Q: A lone cysteine sits on a strand in the binding site of our target, the addiction module toxin RelE from the Microgenomates group. The binder is a nanobody, and both chains are numbered sequentially.

Target: MRLTILGSARKQLKGLPKFKQIIVSQKIRALTTGKQISNVETLSGYRSVYRVRVGDYRIVYKRTIDEVCVVVIGHRKEAYKLLERLLG

Starting nanobody: QGQLVESGGGLVQPGGSLRLSCADAGSTFRYYHVGWYRQAPGKERELVARIKIFGKINYADFVKGRFTISRDNAKSTLYLQMNSLKPEDTAMYYCAKEEPGGLPGDEIYWGQGTRVTVSA

Here is the predicted structure of the unmutated complex.
Amino acid sequence: MRLTILGSARKQLKGLPKFKQIIVSQKIRALTTGKQISNVETLSGYRSVYRVRVGDYRIVYKRTIDEVCVVVIGHRKEAYKLLERLLG
Amino acid sequence: QGQLVESGGGLVQPGGSLRLSCADAGSTFRYYHVGWYRQAPGKERELVARIKIFGKINYADFVKGRFTISRDNAKSTLYLQMNSLKPEDTAMYYCAKEEPGGLPGDEIYWGQGTRVTVSA
């Protein structure tokens, strides 16, 4: 399964503390395995768009049959701002 | 390489119609905000219409129901149907593909533009 991390999400990832970068990166790679992933929710009103929780962080991604595309990575305190920019 | 190419501009009389197209040879539009902007001589570039990454559509107030933005993900093509054209709509029209994060350094990819002229 192909993994794409959009430029804005890549910048967000690089802005995290090093140990959080590792944990978040591990979760992102798990999204491509096809296995069941805990703490995943659909975004209401959107097809194939999901949010997964990693501690205090949220990863918003789109999944098709052959691709996972990470769009947003952010702290839960900022999650509404990030979603508003995407949905908006 | 994600190069955007616009077409469909031209000369039209007031009240006429045009359909602009924008093709993306290098990637799909579905992972970006996509839209049309315009720039008349001596004016700043302004938003005409945008489809957000997850499907919400925004129109500028001056559109007032005359234009319809749409896209065909299978063809990686963005469209602008322009009806009831006015001389004030005369401008260079640009296709844009915008990274959806809204962060400093997020890129906007522009086409070269297609000219629309509305005159008698």
């Amino acid at each position: 399964m192909r993994l794409t991390i959009l430029g804005s999400a890549r910048k967000q990832l690089k802005g995290l503390p090093k140990f959080k970068q590792i944990i978040v990166s591990q979760k992102i790679r798990a999204l491509t395995t096809g296995k069941q992933i805990s703490n995943v929710e659909t975004l209401s009103g959107y097809r194939s768009v999901y949010r997964v929780r990693v501690g205090d962080y949220r990863i918003v991604y789109k999944r098709t049959i052959d691709e996972v595309c990470v769009v947003v990575i952010g702290h839960r305190k900022e999650a509404y701002k990030l979603l508003e920019r995407l949905l908006g | 390489q994600g190069q955007l190419v616009e077409s469909g501009g031209g000369l039209v009389q007031p009240g006429g119609s045009l359909r602009l197209s924008c093709a993306d040879a290098g990637s799909t539009f579905r992972y970006y905000h996509v839209g049309w902007y315009r720039q008349a001589p001596g004016k700043e570039r302004e938003l005409v219409a945008r489809i957000k990454i997850f499907g919400k559509i925004n129109y500028a107030d001056f559109v007032k129901g005359r234009f319809t933005i749409s896209r065909d993900n299978a063809k990686s093509t963005l469209y602008l149907q322009m009806n009831s054209l006015k001389p004030e709509d005369t401008a260079m029209y640009y296709c844009a593909k915008e990274e959806p994060g809204g962060l400093p350094g997020d890129e906007i990819y522009w086409g070269q533009g297609t000219r629309v002229t509305v005159s008698a």

How do they meet?

A: Every structure and outcome here is computed; none comes from a measurement. The binder's CDR1 lies against target L6, E67 and that cysteine, C69. CDR2 covers target Y46, V49, L86 and L87, while CDR3 reaches the helix bearing S8, K11 and Q12.

Q: In the binder's CDR3, the G101 backbone hydrogen-bonds to target S8, and D106 forms a salt bridge with target K11. Do G101R and D106S reduce affinity?

A: Yes, predicted affinity decreases, so the starting design remains the incumbent. No reliable pose emerges. Adding a positive charge and removing a negative one near K11 may be unfavorable.

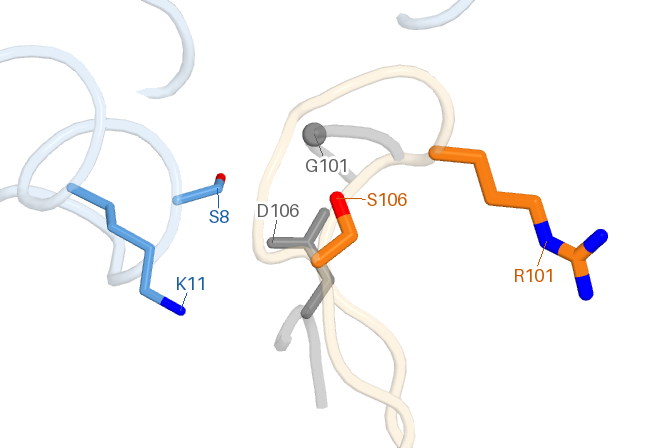
G101R and D106S by target S8 and K11, with old side chains gray, new ones orange and target residues blue. Each close-up shows one of several predicted models, with close polar atoms joined by dashes; the text follows the consensus of the predictions, so the two can differ.

Q: Rate G101A alone, at that same contact with target S8.

A: Most likely a large benefit, and it becomes the incumbent. The A101 backbone bonds to target R85 instead, and binder Y31 gains contact with target T4. Alanine may restrict a flexible loop to a useful shape.

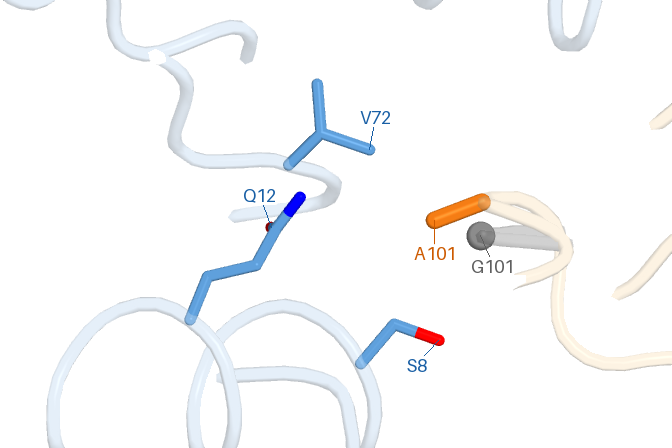
G101A with target S8, Q12 and V72.

Q: Binder K52 in CDR2 bonds to target R85's backbone. In CDR3, E99 bonds to target S8, and L103 rests against S8 and Q12. Could K52R, E99F and L103V weaken the interaction?

A: Yes, the prediction is much weaker. Without a dependable pose, the blame cannot be divided.

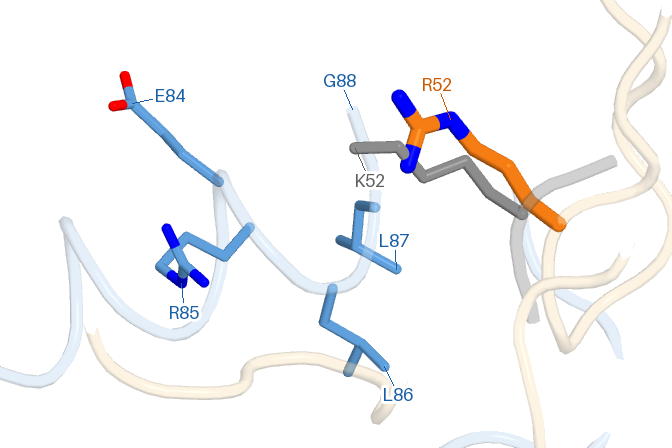
K52R beside target residues E84 through G88.

Q: Binder E99 and D106 both hydrogen-bond to target S8, and D106 pairs with K11. Do E99Q and D106S reduce affinity?

A: Yes, modelled affinity falls sharply, and the placement is uncertain. Losing two acids near a target lysine plausibly costs electrostatic attraction.

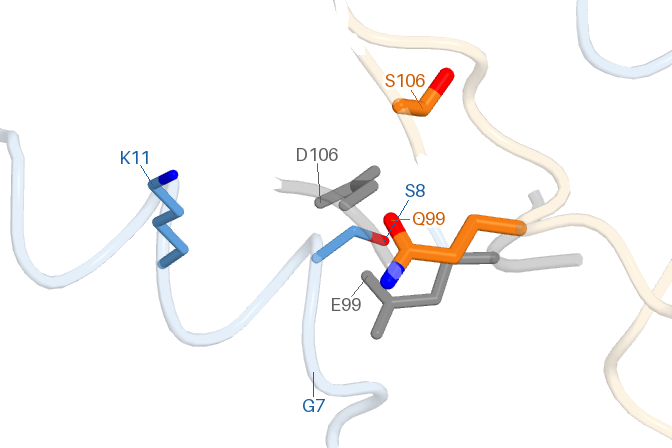
E99Q and D106S near target G7, S8 and K11.

Q: In CDR1, H33 bonds to target R85's backbone and touches L86, while binder L103 meets S8 and Q12. Rate H33N with L103K.

A: Harmful, most likely. N33 has no stable contact, and K103 lies against R85. Binder A101 and G102 lose their bonds to R85, and I53 leaves target V71, suggesting a wider shift.

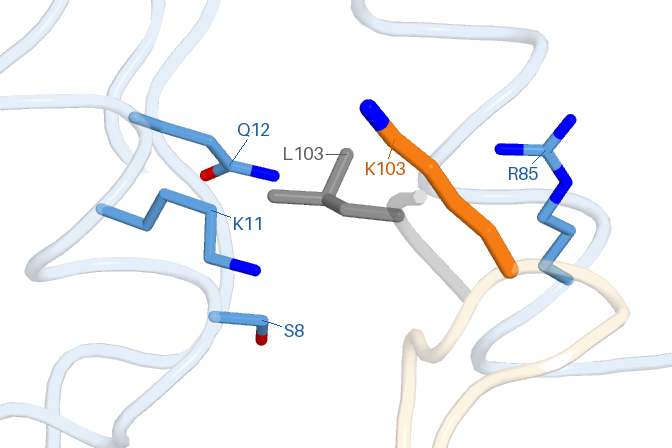
L103K with target S8, K11, Q12 and R85.

Q: CDR1's R30 pairs with target E67 but sits near the like-charged R2; binder D106 holds S8 and K11. Could R30Y and D106Y weaken binding?

A: Yes, a large loss is expected, with no trustworthy pose. Giving up two salt bridges may outweigh any relief from repulsion.

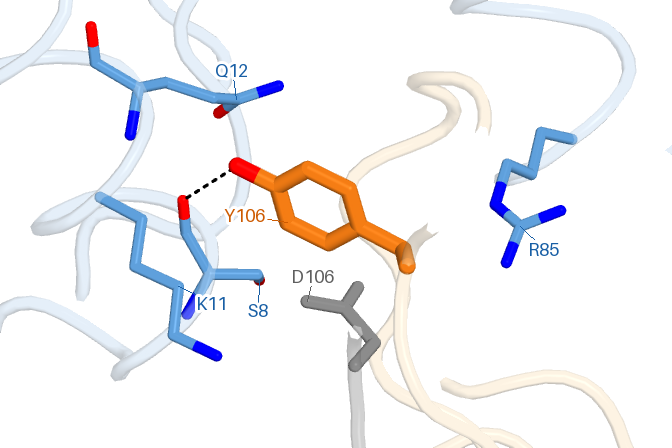
D106Y with target S8, K11, Q12 and R85.

Q: CDR2's F54 nestles among target Y46, V49, V71, L86 and L87. Does F54I reduce affinity?

A: Yes, computed affinity drops steeply, and the binder has no clear placement. Isoleucine is hydrophobic too, so this patch probably needs the ring's size and flat shape.

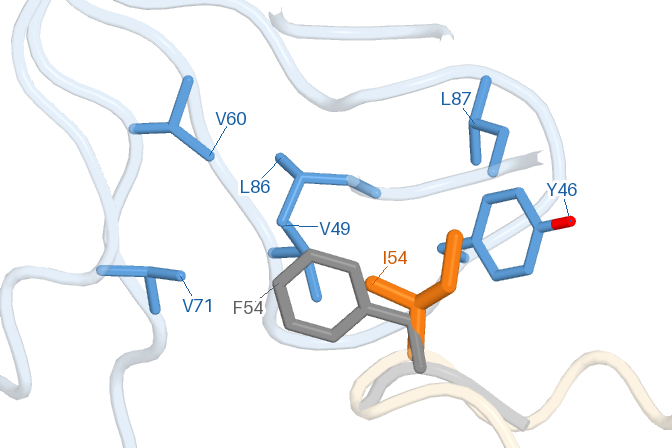
F54I among target Y46, V49, V71, L86 and L87.

Q: Binder H33 and the G102 backbone both bond to target R85, and L103 touches S8 and Q12. Rate H33Y, G102I and L103I.

A: Very harmful, most likely. The pose is unresolved, though added bulk near R85 could crowd the loops.

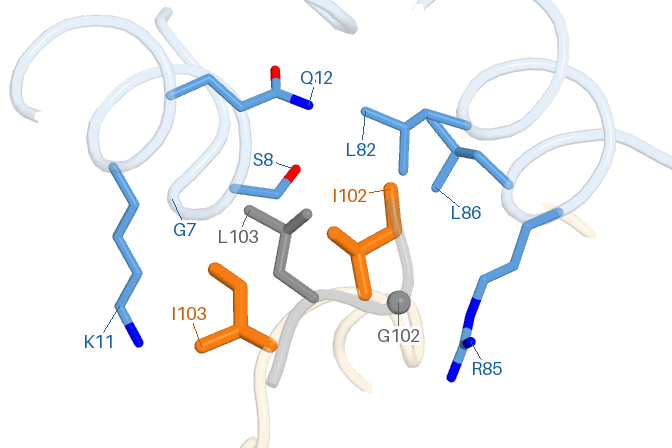
G102I and L103I near target S8, Q12, R85 and L86.

Q: Binder A101 bonds to target R85, with L103 still against S8 and Q12. Could A101G and L103E weaken the interaction?

A: Yes, severely in the prediction, which gives no firm pose. Undoing the helpful alanine probably contributes; glutamate's share is unknown.

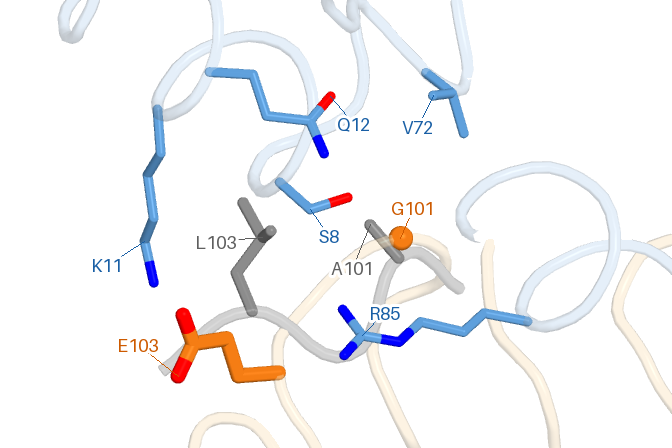
A101G and L103E near target S8, Q12 and R85.

Q: Binder Y31 lies across target T4, L6 and C69 and hydrogen-bonds to E67. Binder I53 and P100 touch target V71. Do Y31F, I53L and P100G reduce affinity?

A: Yes, predicted affinity falls greatly, leaving no credible pose. Phenylalanine lacks the bonding hydroxyl, and glycine may loosen CDR3.

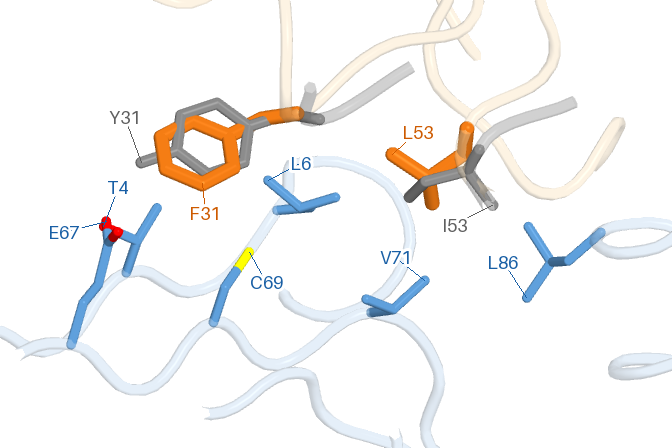
Y31F and I53L with target T4, L6, E67, C69 and V71.

Q: Rate Y31F and I53L again, now with D106E, at the acid that holds target S8 and K11.

A: Harmful, most likely. F31 and L53 keep their packing, and E106 still bonds to S8. The E67 hydrogen bond and K11 salt bridge disappear, and either loss could explain the decline.

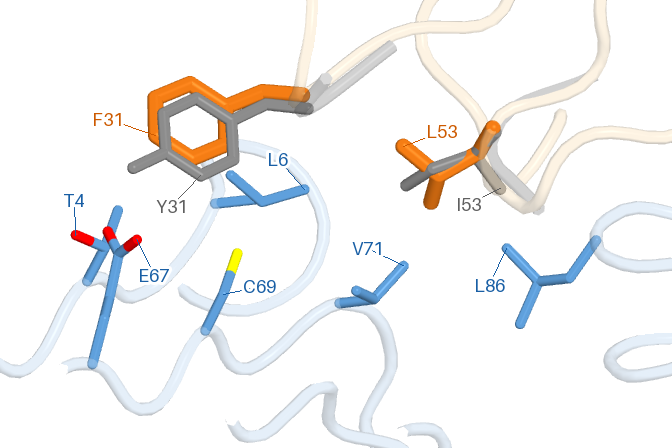
Y31F and I53L facing target L6, E67, C69 and V71.

Q: CDR2's K56 touches target G88, whereas V34 in CDR1 and E98 in CDR3 make no lasting contact. Could V34T, K56R and E98I weaken binding?

A: Yes, it is predicted to be far weaker, with no reliable pose. The contacts do not explain why.

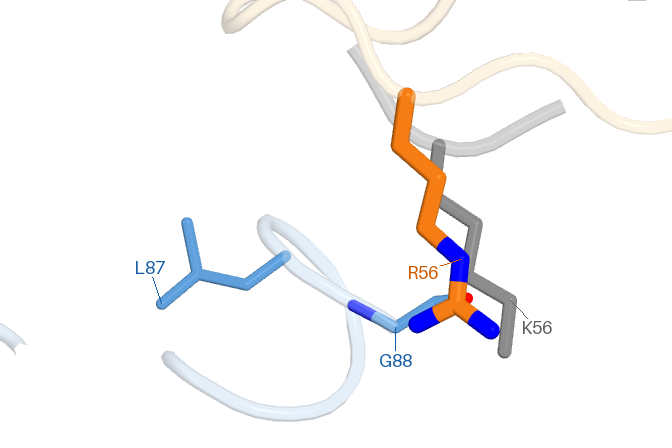
K56R beside target L87 and G88.

Q: Binder H33 meets target R85 and L86, and F54 occupies the hydrophobic patch. Do H33W and F54V reduce affinity?

A: Yes, modelled affinity decreases sharply, and the placement is unclear. That fits a need for the F54 ring, though tryptophan may also interfere.

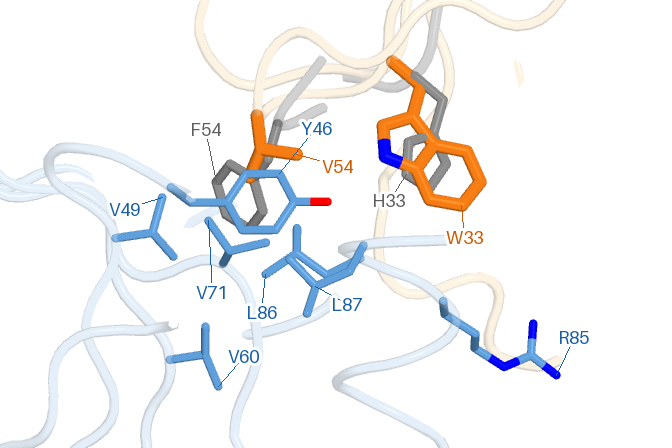
H33W and F54V with target Y46, V49, R85 and L86.

Q: Rate L103T alone, replacing the leucine against target S8 and Q12.

A: Harmful, most likely. T103 only grazes target R85, and binder A101 loses its bond there. Leucine's packing may help position the loop.

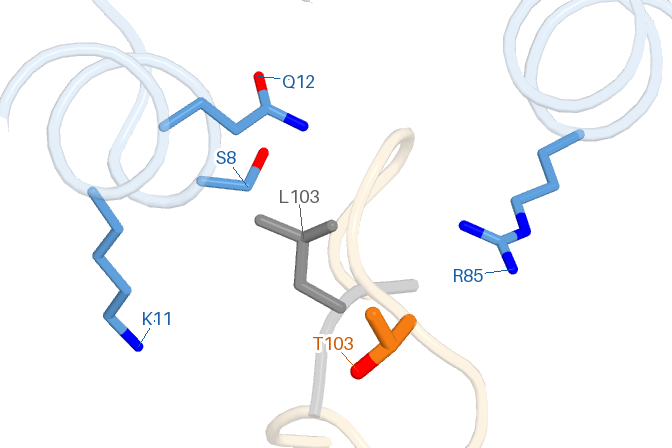
L103T with target S8, K11, Q12 and R85.

Q: CDR1's F29 has no regular target contact, and binder K52 bonds to R85's backbone. Could F29L and K52F weaken the interaction?

A: Unlikely; they are predicted to strengthen it, and this variant becomes the incumbent. F52 rests on target L87 and G88, L29 makes no steady contact, and binder G102 loses its R85 bond. The new packing may help, but neither substitution is isolated.

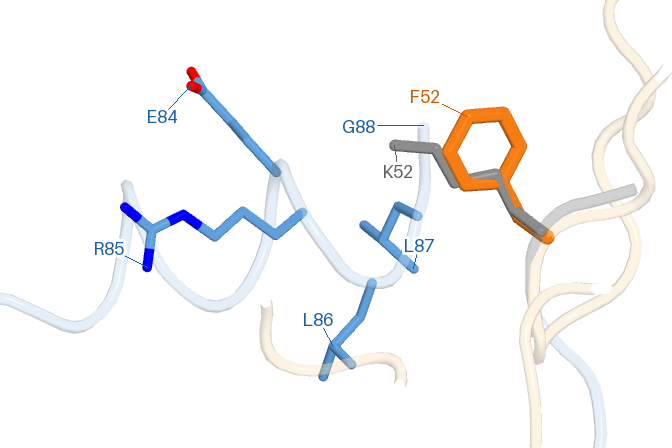
K52F alongside target R85, L87 and G88.

Q: Binder H33 and P100 now touch target L86, and H33 and A101 bond to R85. Do H33N, P100V and A101G reduce affinity?

A: Yes, computed affinity drops greatly. N33 keeps the R85 bond, V100 touches L86 and bonds to target S8, and G101 turns to S8 and Q12. Binder Y31 loses packing against E67, K56 its bond to G88, and L103 its contact with S8. Glycine may let the loop settle less favorably.

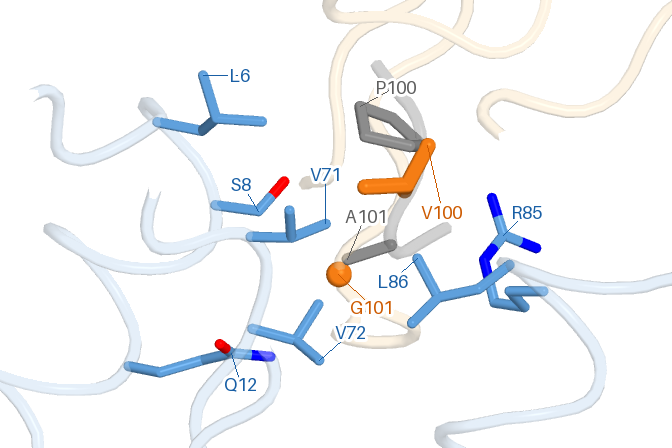
P100V and A101G near target S8, Q12, R85 and L86.

Q: Binder F52 contacts target L87 and G88, G102 brushes R85, and L103 meets S8 and Q12. Rate F52K, G102A and L103Y.

A: Harmful, most likely. K52 regains its R85 bond, and A102 still brushes R85. Y103 reaches target Q12, V72 and L82 and bonds to I73's backbone, while binder G105 bonds to K11. However, binder I53 loses L86 and D106 its S8 bond, so the new contacts may come at the expense of better ones.

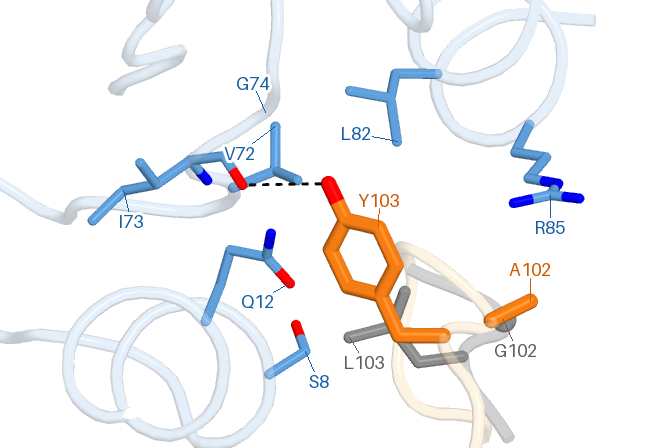
G102A and L103Y with target Q12, V72, I73, L82 and R85.

Q: Binder H33 holds target R85 and L86, F52 touches L87 and G88, and P100 touches L86. Could H33N, F52K and P100V weaken binding?

A: Unlikely; stronger binding is expected, making this the incumbent. K52 bonds to R85's backbone, and V100 retains L86. The V100 and A101 backbones bond to target S8, G105 bonds to K11, and E99 touches target G7. These gains may outweigh N33 losing steady contact, I53 leaving V71 and L86, and F54 leaving target V60. H33N and P100V fare badly alongside F52 and G101, so context evidently matters.

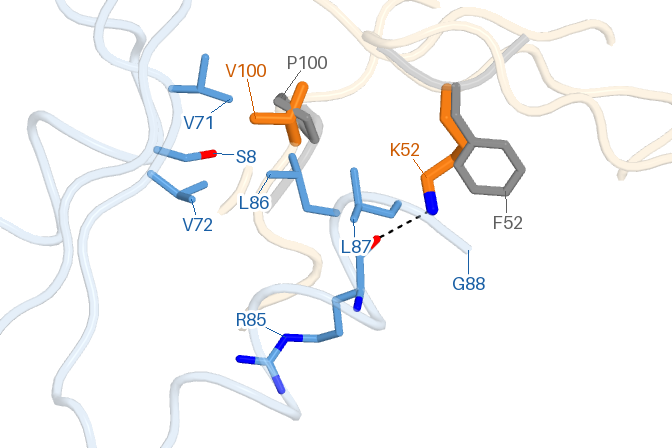
F52K and P100V near target S8, R85, L86 and G88.

Q: Binder Y31 covers target T4, L6 and C69 and bonds to E67, while A101 bonds to both S8 and R85. Do Y31F and A101G reduce affinity?

A: Yes, predicted affinity falls steeply, with no convincing pose. The missing hydroxyl and a looser loop are both plausible causes.

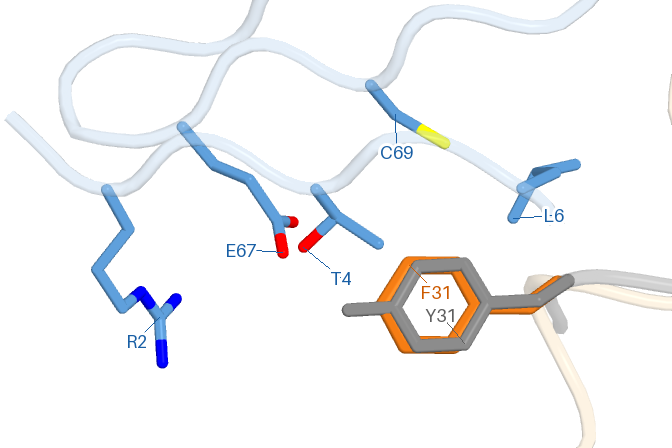
Y31F with target T4, L6, E67 and C69.

Q: Which design is best overall?

A: The one carrying F29L, H33N, P100V and G101A, with lysine restored at 52. It is predicted to bind far better than the start.

Its sequence: QGQLVESGGGLVQPGGSLRLSCADAGSTLRYYNVGWYRQAPGKERELVARIKIFGKINYADFVKGRFTISRDNAKSTLYLQMNSLKPEDTAMYYCAKEEVAGLPGDEIYWGQGTRVTVSA

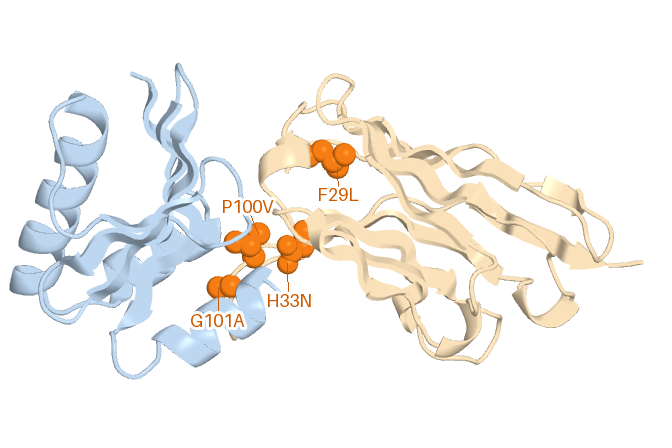
The final complex, with the target pale blue, the binder pale orange and side chains that differ from the start as orange spheres.

Q: What does this target want from a binder?

A: The predictions favor phenylalanine at binder position 54 for the hydrophobic patch, alanine at 101 with its backbone near target S8 and R85, and leucine at 103. Single substitutions support all three.

Evidence from combinations is less direct. It favors tyrosine at 31 to cover target C69 and bond to E67, and acids at 99 and 106 near target K11. Position 52 can take lysine or phenylalanine, and 100 proline or valine, depending on the other residues.

The predictions argue against smaller branched residues at 54, glycine at 101, threonine at 103, removing the Y31 hydroxyl, and stripping CDR3 of negative charge.